# Tuning a nanobody against a phage head-tail adapter protein

The target is a phage head-tail adapter protein from the Terrabacteria group: MEFNEFKDRANFFHYVNEGPYPDDQEERNLYGCFCKLYNPSMKDREVLKATDKTICVTLIMRDPQEDYVPETNHIVKIDKRLYGNKLFNIEEIRQDTPDRNYITMVLSEV

The starting binder is this nanobody (VHH): EVQLVESGGGLVQAGGSLRLSCAASGFTFSSSSMDWYRQAPGKQRVVVASIYRDGAADYSNSVKGRFTISRDNAKNTVYLQMNSLKPEDTAVYYCAASVKLPSGETEQYWGQGTQVTVSS

Co-folded model of the target and the binder:
Amino acid sequence: MEFNEFKDRANFFHYVNEGPYPDDQEERNLYGCFCKLYNPSMKDREVLKATDKTICVTLIMRDPQEDYVPETNHIVKIDKRLYGNKLFNIEEIRQDTPDRNYITMVLSEV
Amino acid sequence: EVQLVESGGGLVQAGGSLRLSCAASGFTFSSSSMDWYRQAPGKQRVVVASIYRDGAADYSNSVKGRFTISRDNAKNTVYLQMNSLKPEDTAVYYCAASVKLPSGETEQYWGQGTQVTVSS
């Protein structure tokens, strides 16, 4: 299966509380990369049923290795028109492809 | 200490070329991915190109075919060759790396940037 290059962009953040109360959260930039976006598979949709979320997307990116270790409490922003004002939770992280250093993420809207 | 230092920016006429450099230190360069970002005045910083440890590269649509990212692991340096420059390429250009801290957390580091100005 031959694809064009990774064309969409994702940025990864961690929110931290540095002040006296919840309104004092800071965005901590962790990573940015090019990615591919897909509608979730039926298996991915079953993962999302437990989250009761309305929007979901599957994201594929090159494995960042030691530069960035994705975790489920990280937040994703996607620079694409339909996704541009939304924050996404990472619900699952996996490697689906054995022949490349790619990772797959199942994302749900916060 | 992680350090990223950009150089090679300047003033150039539209259609011209520039080559940016980013010297890196304080982390394992040869096994990391490196990025170039840019920030035009009053706008958010956006990724322009990425190069991975195996030498594969990705580009934003706005620069694909005009810009080339490359790396020299012996010099701990990443480059951005910018050809066919347009006034819309005017921005401060930053190189970036995500680095695992001793605490186990990851943090993104940026250089101070180098100004590129493209006149018409």

The site is a patch of target strands and neighbouring loops, with hydrophobic L30 and F34, basic R9, R28 and R62, and acidic D67. The nanobody meets it with all three CDRs and part of its framework. Numbering is sequential along each chain and follows no antibody scheme. All structures and binding outcomes here are computed, and none has been measured.

## Design 1: E105→D + T106→H

In the starting CDR3, E105 forms a salt bridge with target R28, and T106 rests against target Y68. With both substitutions, the predicted result is better binding, so this becomes the current lead.

The pose shifts. D105 keeps the salt bridge, while H106 lies against target L30 and hydrogen-bonds to the target backbone at N29, L30 and D67. Binder Y52 gains a hydrogen bond to the backbone of target F34, and binder S33 lets go of target D67. The new backbone bonds probably help, though this design cannot separate the two substitutions.

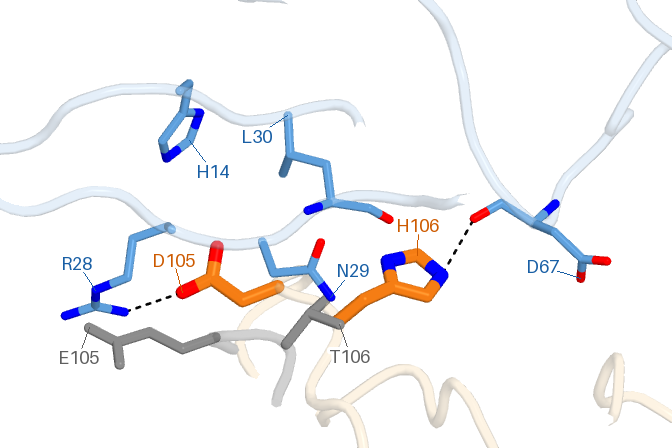
E105→D + T106→H near target H14, R28, N29, L30 and D67, with the old binder laid onto the new pose, old side chains gray, new ones orange and target residues blue. Here and below, any dashes link polar atoms that lie close in one sampled model; only those that persist from model to model count as bonds in the text.

## Design 2: S98→M + H106→Y

In CDR3, S98 has no stable contact, while H106 bonds to the target backbone at N29, L30 and D67. Under this pair, predicted affinity goes down, and the lead stands.

M98 reaches target N29 and L30. Y106 touches target L30 and Y68 and bonds to the backbone of target V69, but the histidine's hydrogen bonds are gone. The added packing may not repay that loss.

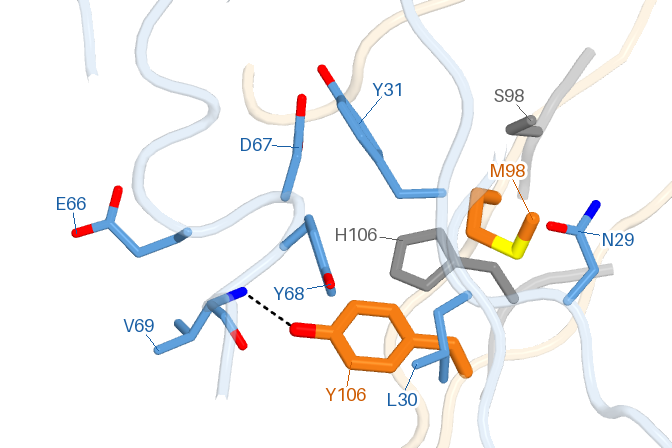
S98→M + H106→Y beside target N29 to Y31 and E66 to V69.

## Design 3: Y52→E

CDR2 residue Y52 leans on target R62 and bonds to the backbone of target F34. The variant's modelled binding falls far short of the current lead's, and it is dropped.

No reliable pose emerges. An acid near an arginine looks attractive, but glutamate probably cannot replace the ring's packing and the hydroxyl's reach.

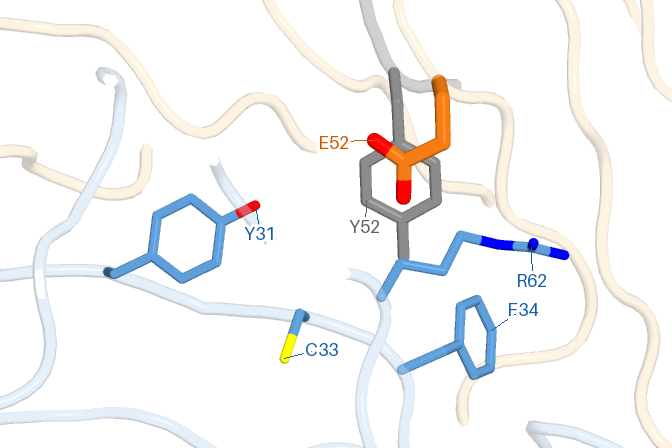
Y52→E with target Y31, C33, F34 and R62.

## Design 4: A56→D

A56, also in CDR2, sits against target R62. Following A56→D, the binder is predicted to bind more weakly, so alanine stays.

The pose is too uncertain to show why. Evidently, being close to an arginine is not enough to make a position suit an acid.

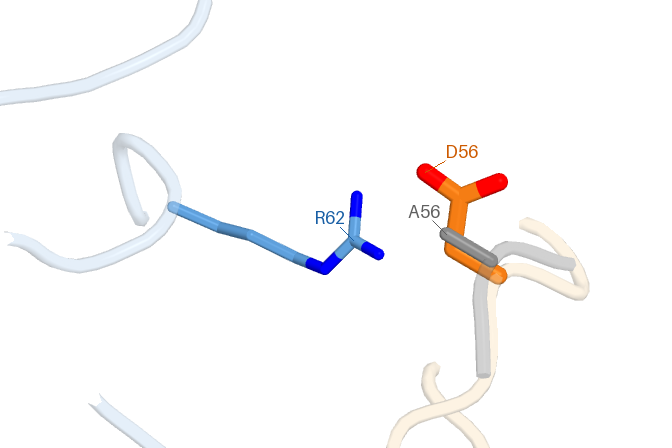
A56→D next to target R62.

## Design 5: H106→T

This restores the starting threonine where H106 touches target L30 and bonds to the surrounding backbone. The expected result is a loss of binding, and histidine is kept.

T106 touches target L30 but makes none of those hydrogen bonds. Since binder D105 is unchanged, this isolates a benefit from histidine, most likely its grip on the backbone.

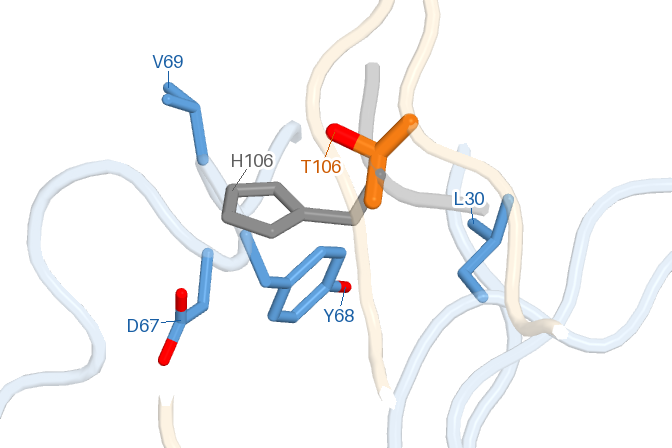
H106→T near target L30, D67, Y68 and V69, with the old binder laid onto the new pose.

## Design 6: S30→R

Binder S30 lies in CDR1 and makes no lasting target contact. Under S30→R, computed affinity goes up, giving a new lead.

R30 makes no lasting contact either, although binder Y52 now also touches target C33. The effect may be indirect, and the contacts do not really explain it.

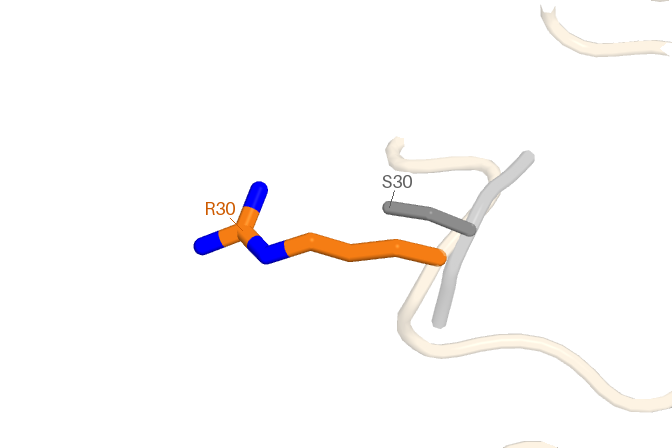
S30→R, with no target residue near enough to draw.

## Design 7: D35→S + D58→N

Both aspartates form salt bridges, D35 in CDR1 with target R9 and D58 in CDR2 with target R62. D58 also touches target F6 and F34. In predicted binding, the variant trails the current lead by a wide margin and is discarded.

There is no dependable pose. Removing the charges that pair with the arginines is the likely cause, but each substitution's share is unknown.

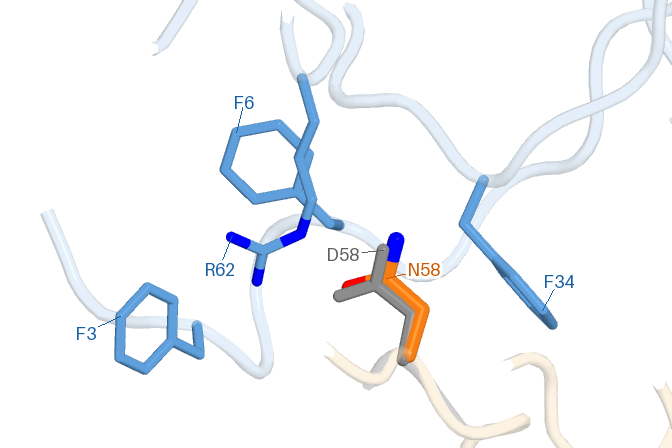
D58→N near target F3, F6, F34 and R62, with the variant laid onto the earlier pose.

## Design 8: Y52→V + A56→Q

Both CDR2 residues touch target R62, and Y52 also meets target C33 and the backbone of target F34. Following these substitutions, modelled binding is much weaker, so neither is kept.

Q56 adds a hydrogen bond to target R62, but V52 loses steady contact altogether. Valine is probably too short for the tyrosine's job, which would fit the loss in design 3.

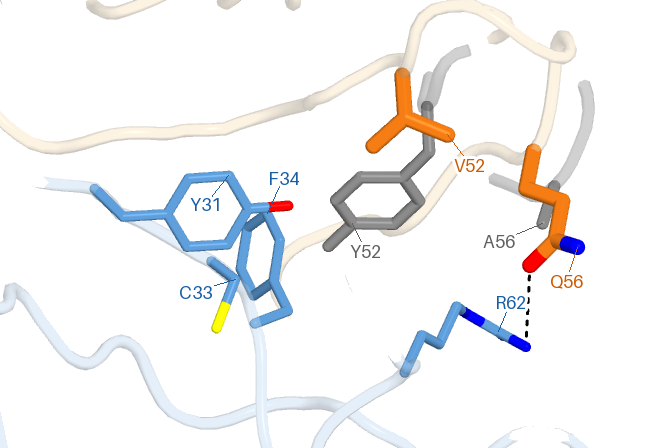
Y52→V + A56→Q with target Y31, C33, F34 and R62.

## Design 9: A56→S

This adds a hydroxyl to the CDR2 alanine resting on target R62. Were the binder to take it on, the predicted result would be a large loss of binding. The lead is unchanged.

The complex has no trustworthy pose, so contacts cannot explain why such a small change costs so much here.

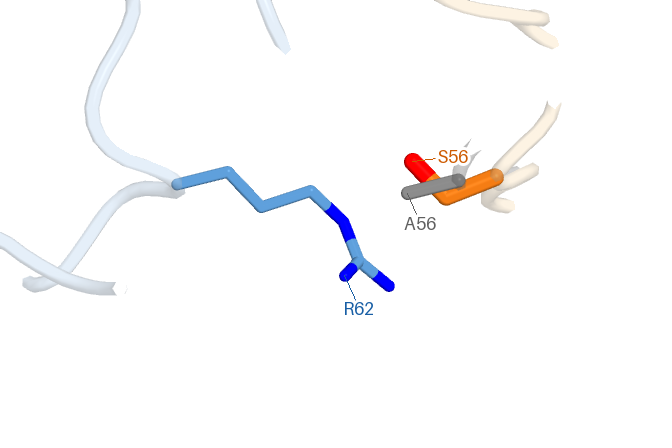
A56→S next to target R62.

## Design 10: S50→Q + G104→W

S50 in CDR2 hydrogen-bonds to target R9 and touches target F34, while G104 in CDR3 only grazes target L30. Under this pair, expected affinity falls, and both are set aside.

Q50 keeps those contacts and adds bonds to the target backbone at G32 and F34, and W104 lies on target H14 and V16. However, binder Y52 loses its hold on target C33 and F34. Glutamine may be competing with the tyrosine for the same stretch, so new contacts come at the expense of useful old ones.

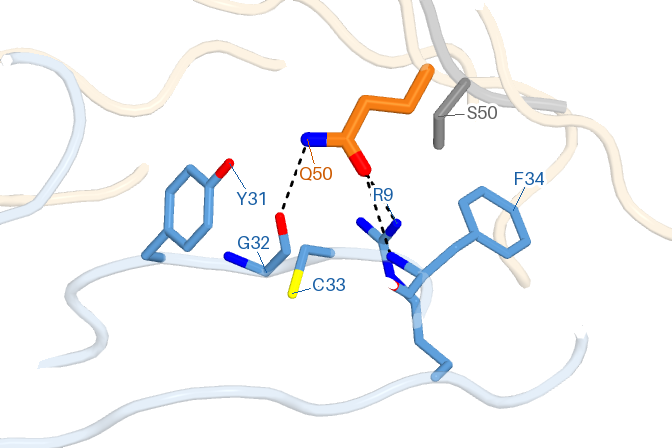
S50→Q among target R9, Y31, G32, C33 and F34.

## Design 11: D105→E

This restores the starting glutamate in CDR3, where D105 hydrogen-bonds to target H14 and pairs with target R28. The variant's computed binding greatly underperforms the current lead's, so aspartate stays.

E105 rests against target R28 and L30 with neither polar interaction, and some CDR2 packing is lost too. The charge is identical, which suggests that the shorter side chain places its carboxylate better in this pose.

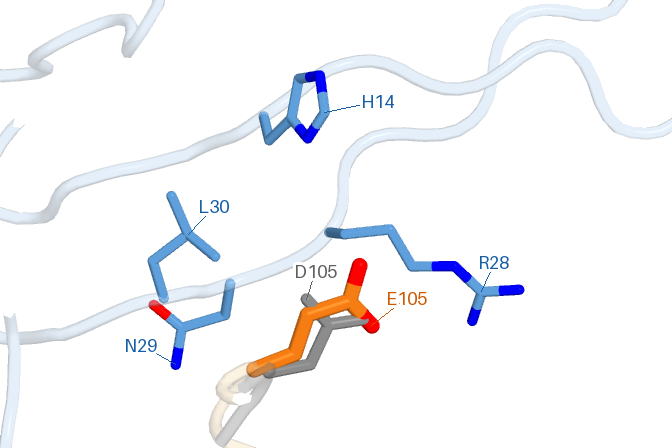
D105→E with target H14, R28, N29 and L30.

## Design 12: Y59→D

Y59 in CDR2 only brushes target F6, K7 and F34. Following Y59→D, the binder is predicted to bind more strongly and becomes the lead.

D59 forms a salt bridge and a backbone hydrogen bond with target K7, and binder S60 settles against target F34. The gain plausibly comes from swapping an underused ring for an acid that can reach the lysine.

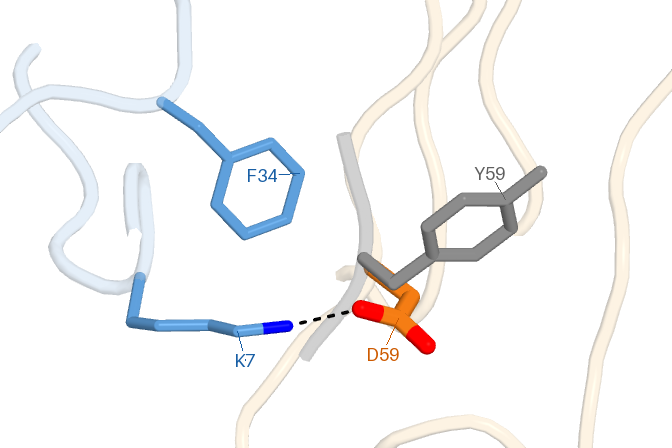
Y59→D beside target K7 and F34.

## Design 13: S98→A

S98 in CDR3 makes only glancing contact with target N29. Removing its hydroxyl brings a predicted loss of binding, so serine remains.

A98 grazes the same residue, and binder S33 even gains a backbone hydrogen bond to target D67. The contacts do not account for this result.

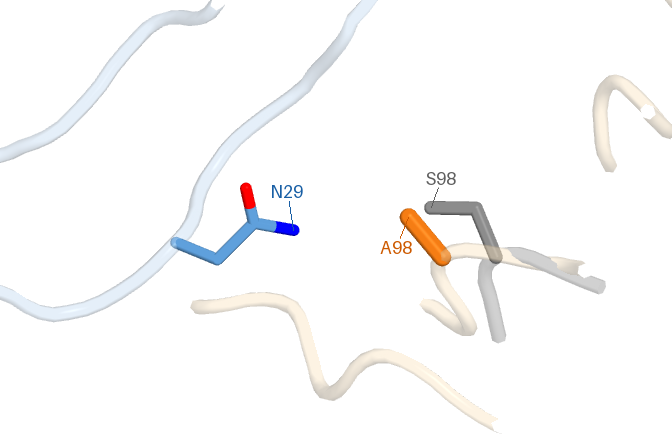
S98→A near target N29.

## Design 14: D58→K

CDR2 residue D58 lies against target F34 and forms a salt bridge with target R62. Under D58→K, modelled affinity drops sharply, and the lead holds.

No credible pose is found. Reversing the charge probably turns attraction to the arginine into repulsion.

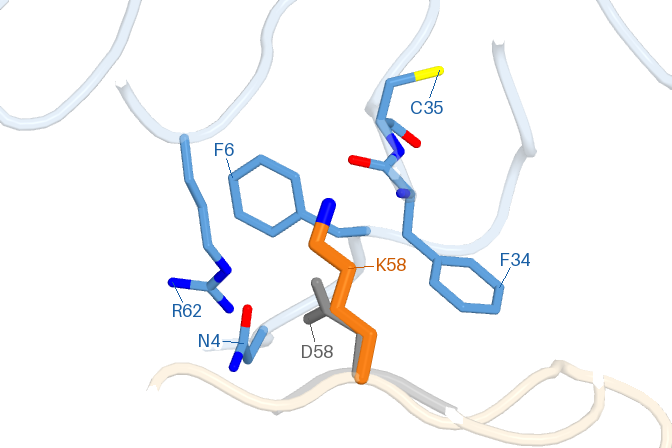
D58→K near target N4, F6, F34, C35 and R62, with the variant laid onto the earlier pose.

## Design 15: F29→R + S50→A + A56→S

Binder F29 in CDR1 has no stable target contact. In CDR2, S50 bonds to target R9 and touches target F34, and A56 touches target R62. The variant's predicted binding outperforms the current lead's, and all three substitutions carry forward.

R29 has no stable contact either. A50 and S56 keep the earlier packing, though the bond from position 50 to target R9 goes. Binder S32 and R53 now engage target D67, while R53 leaves target E66 and binder H106 loses its bond to the D67 backbone. No single substitution can take the credit. A56→S alone is strongly unfavorable in design 9, so its effect either depends on context or is outweighed here.

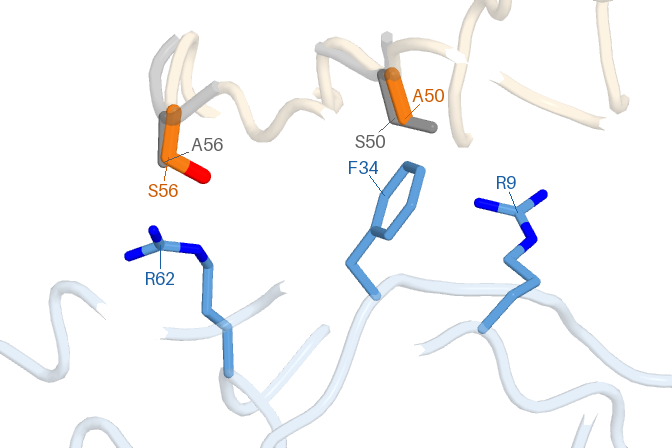
S50→A + A56→S with target R9, F34 and R62.

## Design 16: A50→S + D59→Y + H106→F

Binder A50 touches target F34, D59 pairs with target K7, and H106 bonds to the target backbone at N29 and L30. Following these substitutions, expected binding is far weaker, and none is adopted.

S50 regains its bond to target R9, but Y59 merely skims target K7. F106 keeps the backbone pairing with target N29 and adds packing on target Y31, yet loses the bond to target L30. The polar losses at 59 and 106 probably both matter, in line with designs 12 and 5.

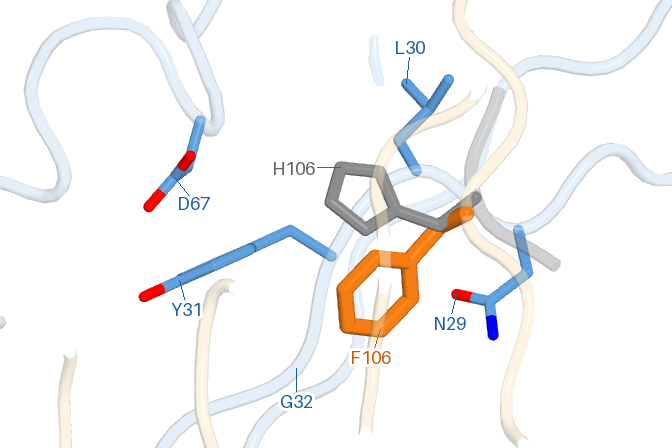
H106→F among target N29, L30, Y31, G32 and D67.

## Design 17: D58→Q

This puts a neutral amide where binder D58 touches target F34 and pairs with target R62. The computed result is a loss of binding, so aspartate is retained.

Q58 lies against target F6 and F34 without the salt bridge, and binder S56 loses contact with target R62. Together with designs 7 and 14, this points to a need for negative charge here.

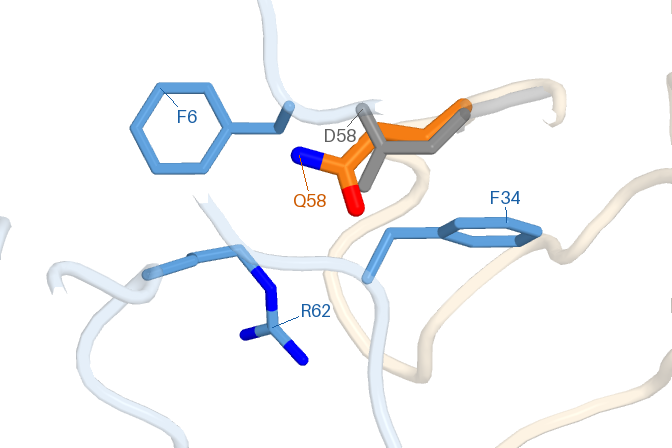
D58→Q beside target F6, F34 and R62.

## Design 18: Y52→D + S56→I + D105→L

Binder Y52 contacts target C33, F34 and R62, S56 touches target R62, and D105 holds target H14 and R28. Under these substitutions, predicted affinity falls steeply, and the lead is unchanged.

I56 still touches target R62, but D52 has no steady contact, and L105 rests on target R28 without the aspartate's polar bonds. Positions 52 and 105 are the likely culprits, since each is sensitive when changed alone.

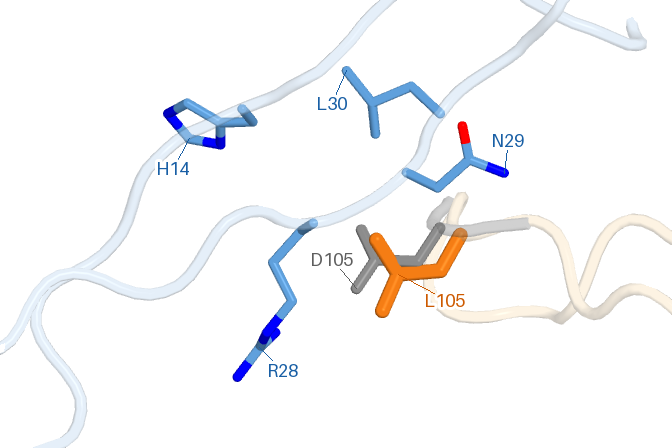
D105→L with target H14, R28, N29 and L30.

## The best design and what this target wants

Design 15 is the best overall, with far better predicted binding than the start. It carries F29→R + S30→R + S50→A + A56→S + Y59→D + E105→D + T106→H.

Its sequence is: EVQLVESGGGLVQAGGSLRLSCAASGFTRRSSSMDWYRQAPGKQRVVVAAIYRDGSADDSNSVKGRFTISRDNAKNTVYLQMNSLKPEDTAVYYCAASVKLPSGDHEQYWGQGTQVTVSS

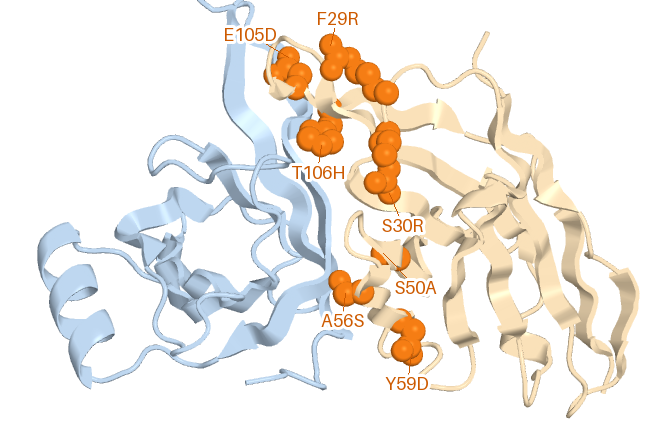
The whole final complex, with the target pale blue, the binder pale orange and side chains that differ from the start as orange spheres.

The predictions favor well-placed acids facing the target's basic residues: binder D58 with target R62, D59 with target K7, and D105 with target R28 and nearby H14. Binder D35 with target R9 probably belongs here too, although it is never changed alone.

They also favor rings that both pack and hydrogen-bond to the target backbone, namely binder Y52 at target C33 and F34, and binder H106 at target N29 and L30. Small residues at binder 50 and 56 fit against target F34 and R62, and binder S32 and R53 engage target D67. Binder R30 and S98 are preferred for reasons the contacts leave unclear.

The predictions argue against neutralizing or reversing the paired acids, lengthening D105, or replacing Y52 or H106. They also discourage putting acids at binder 52 or 56 just because an arginine is close, or adding bulk that gains packing at the cost of established hydrogen bonds.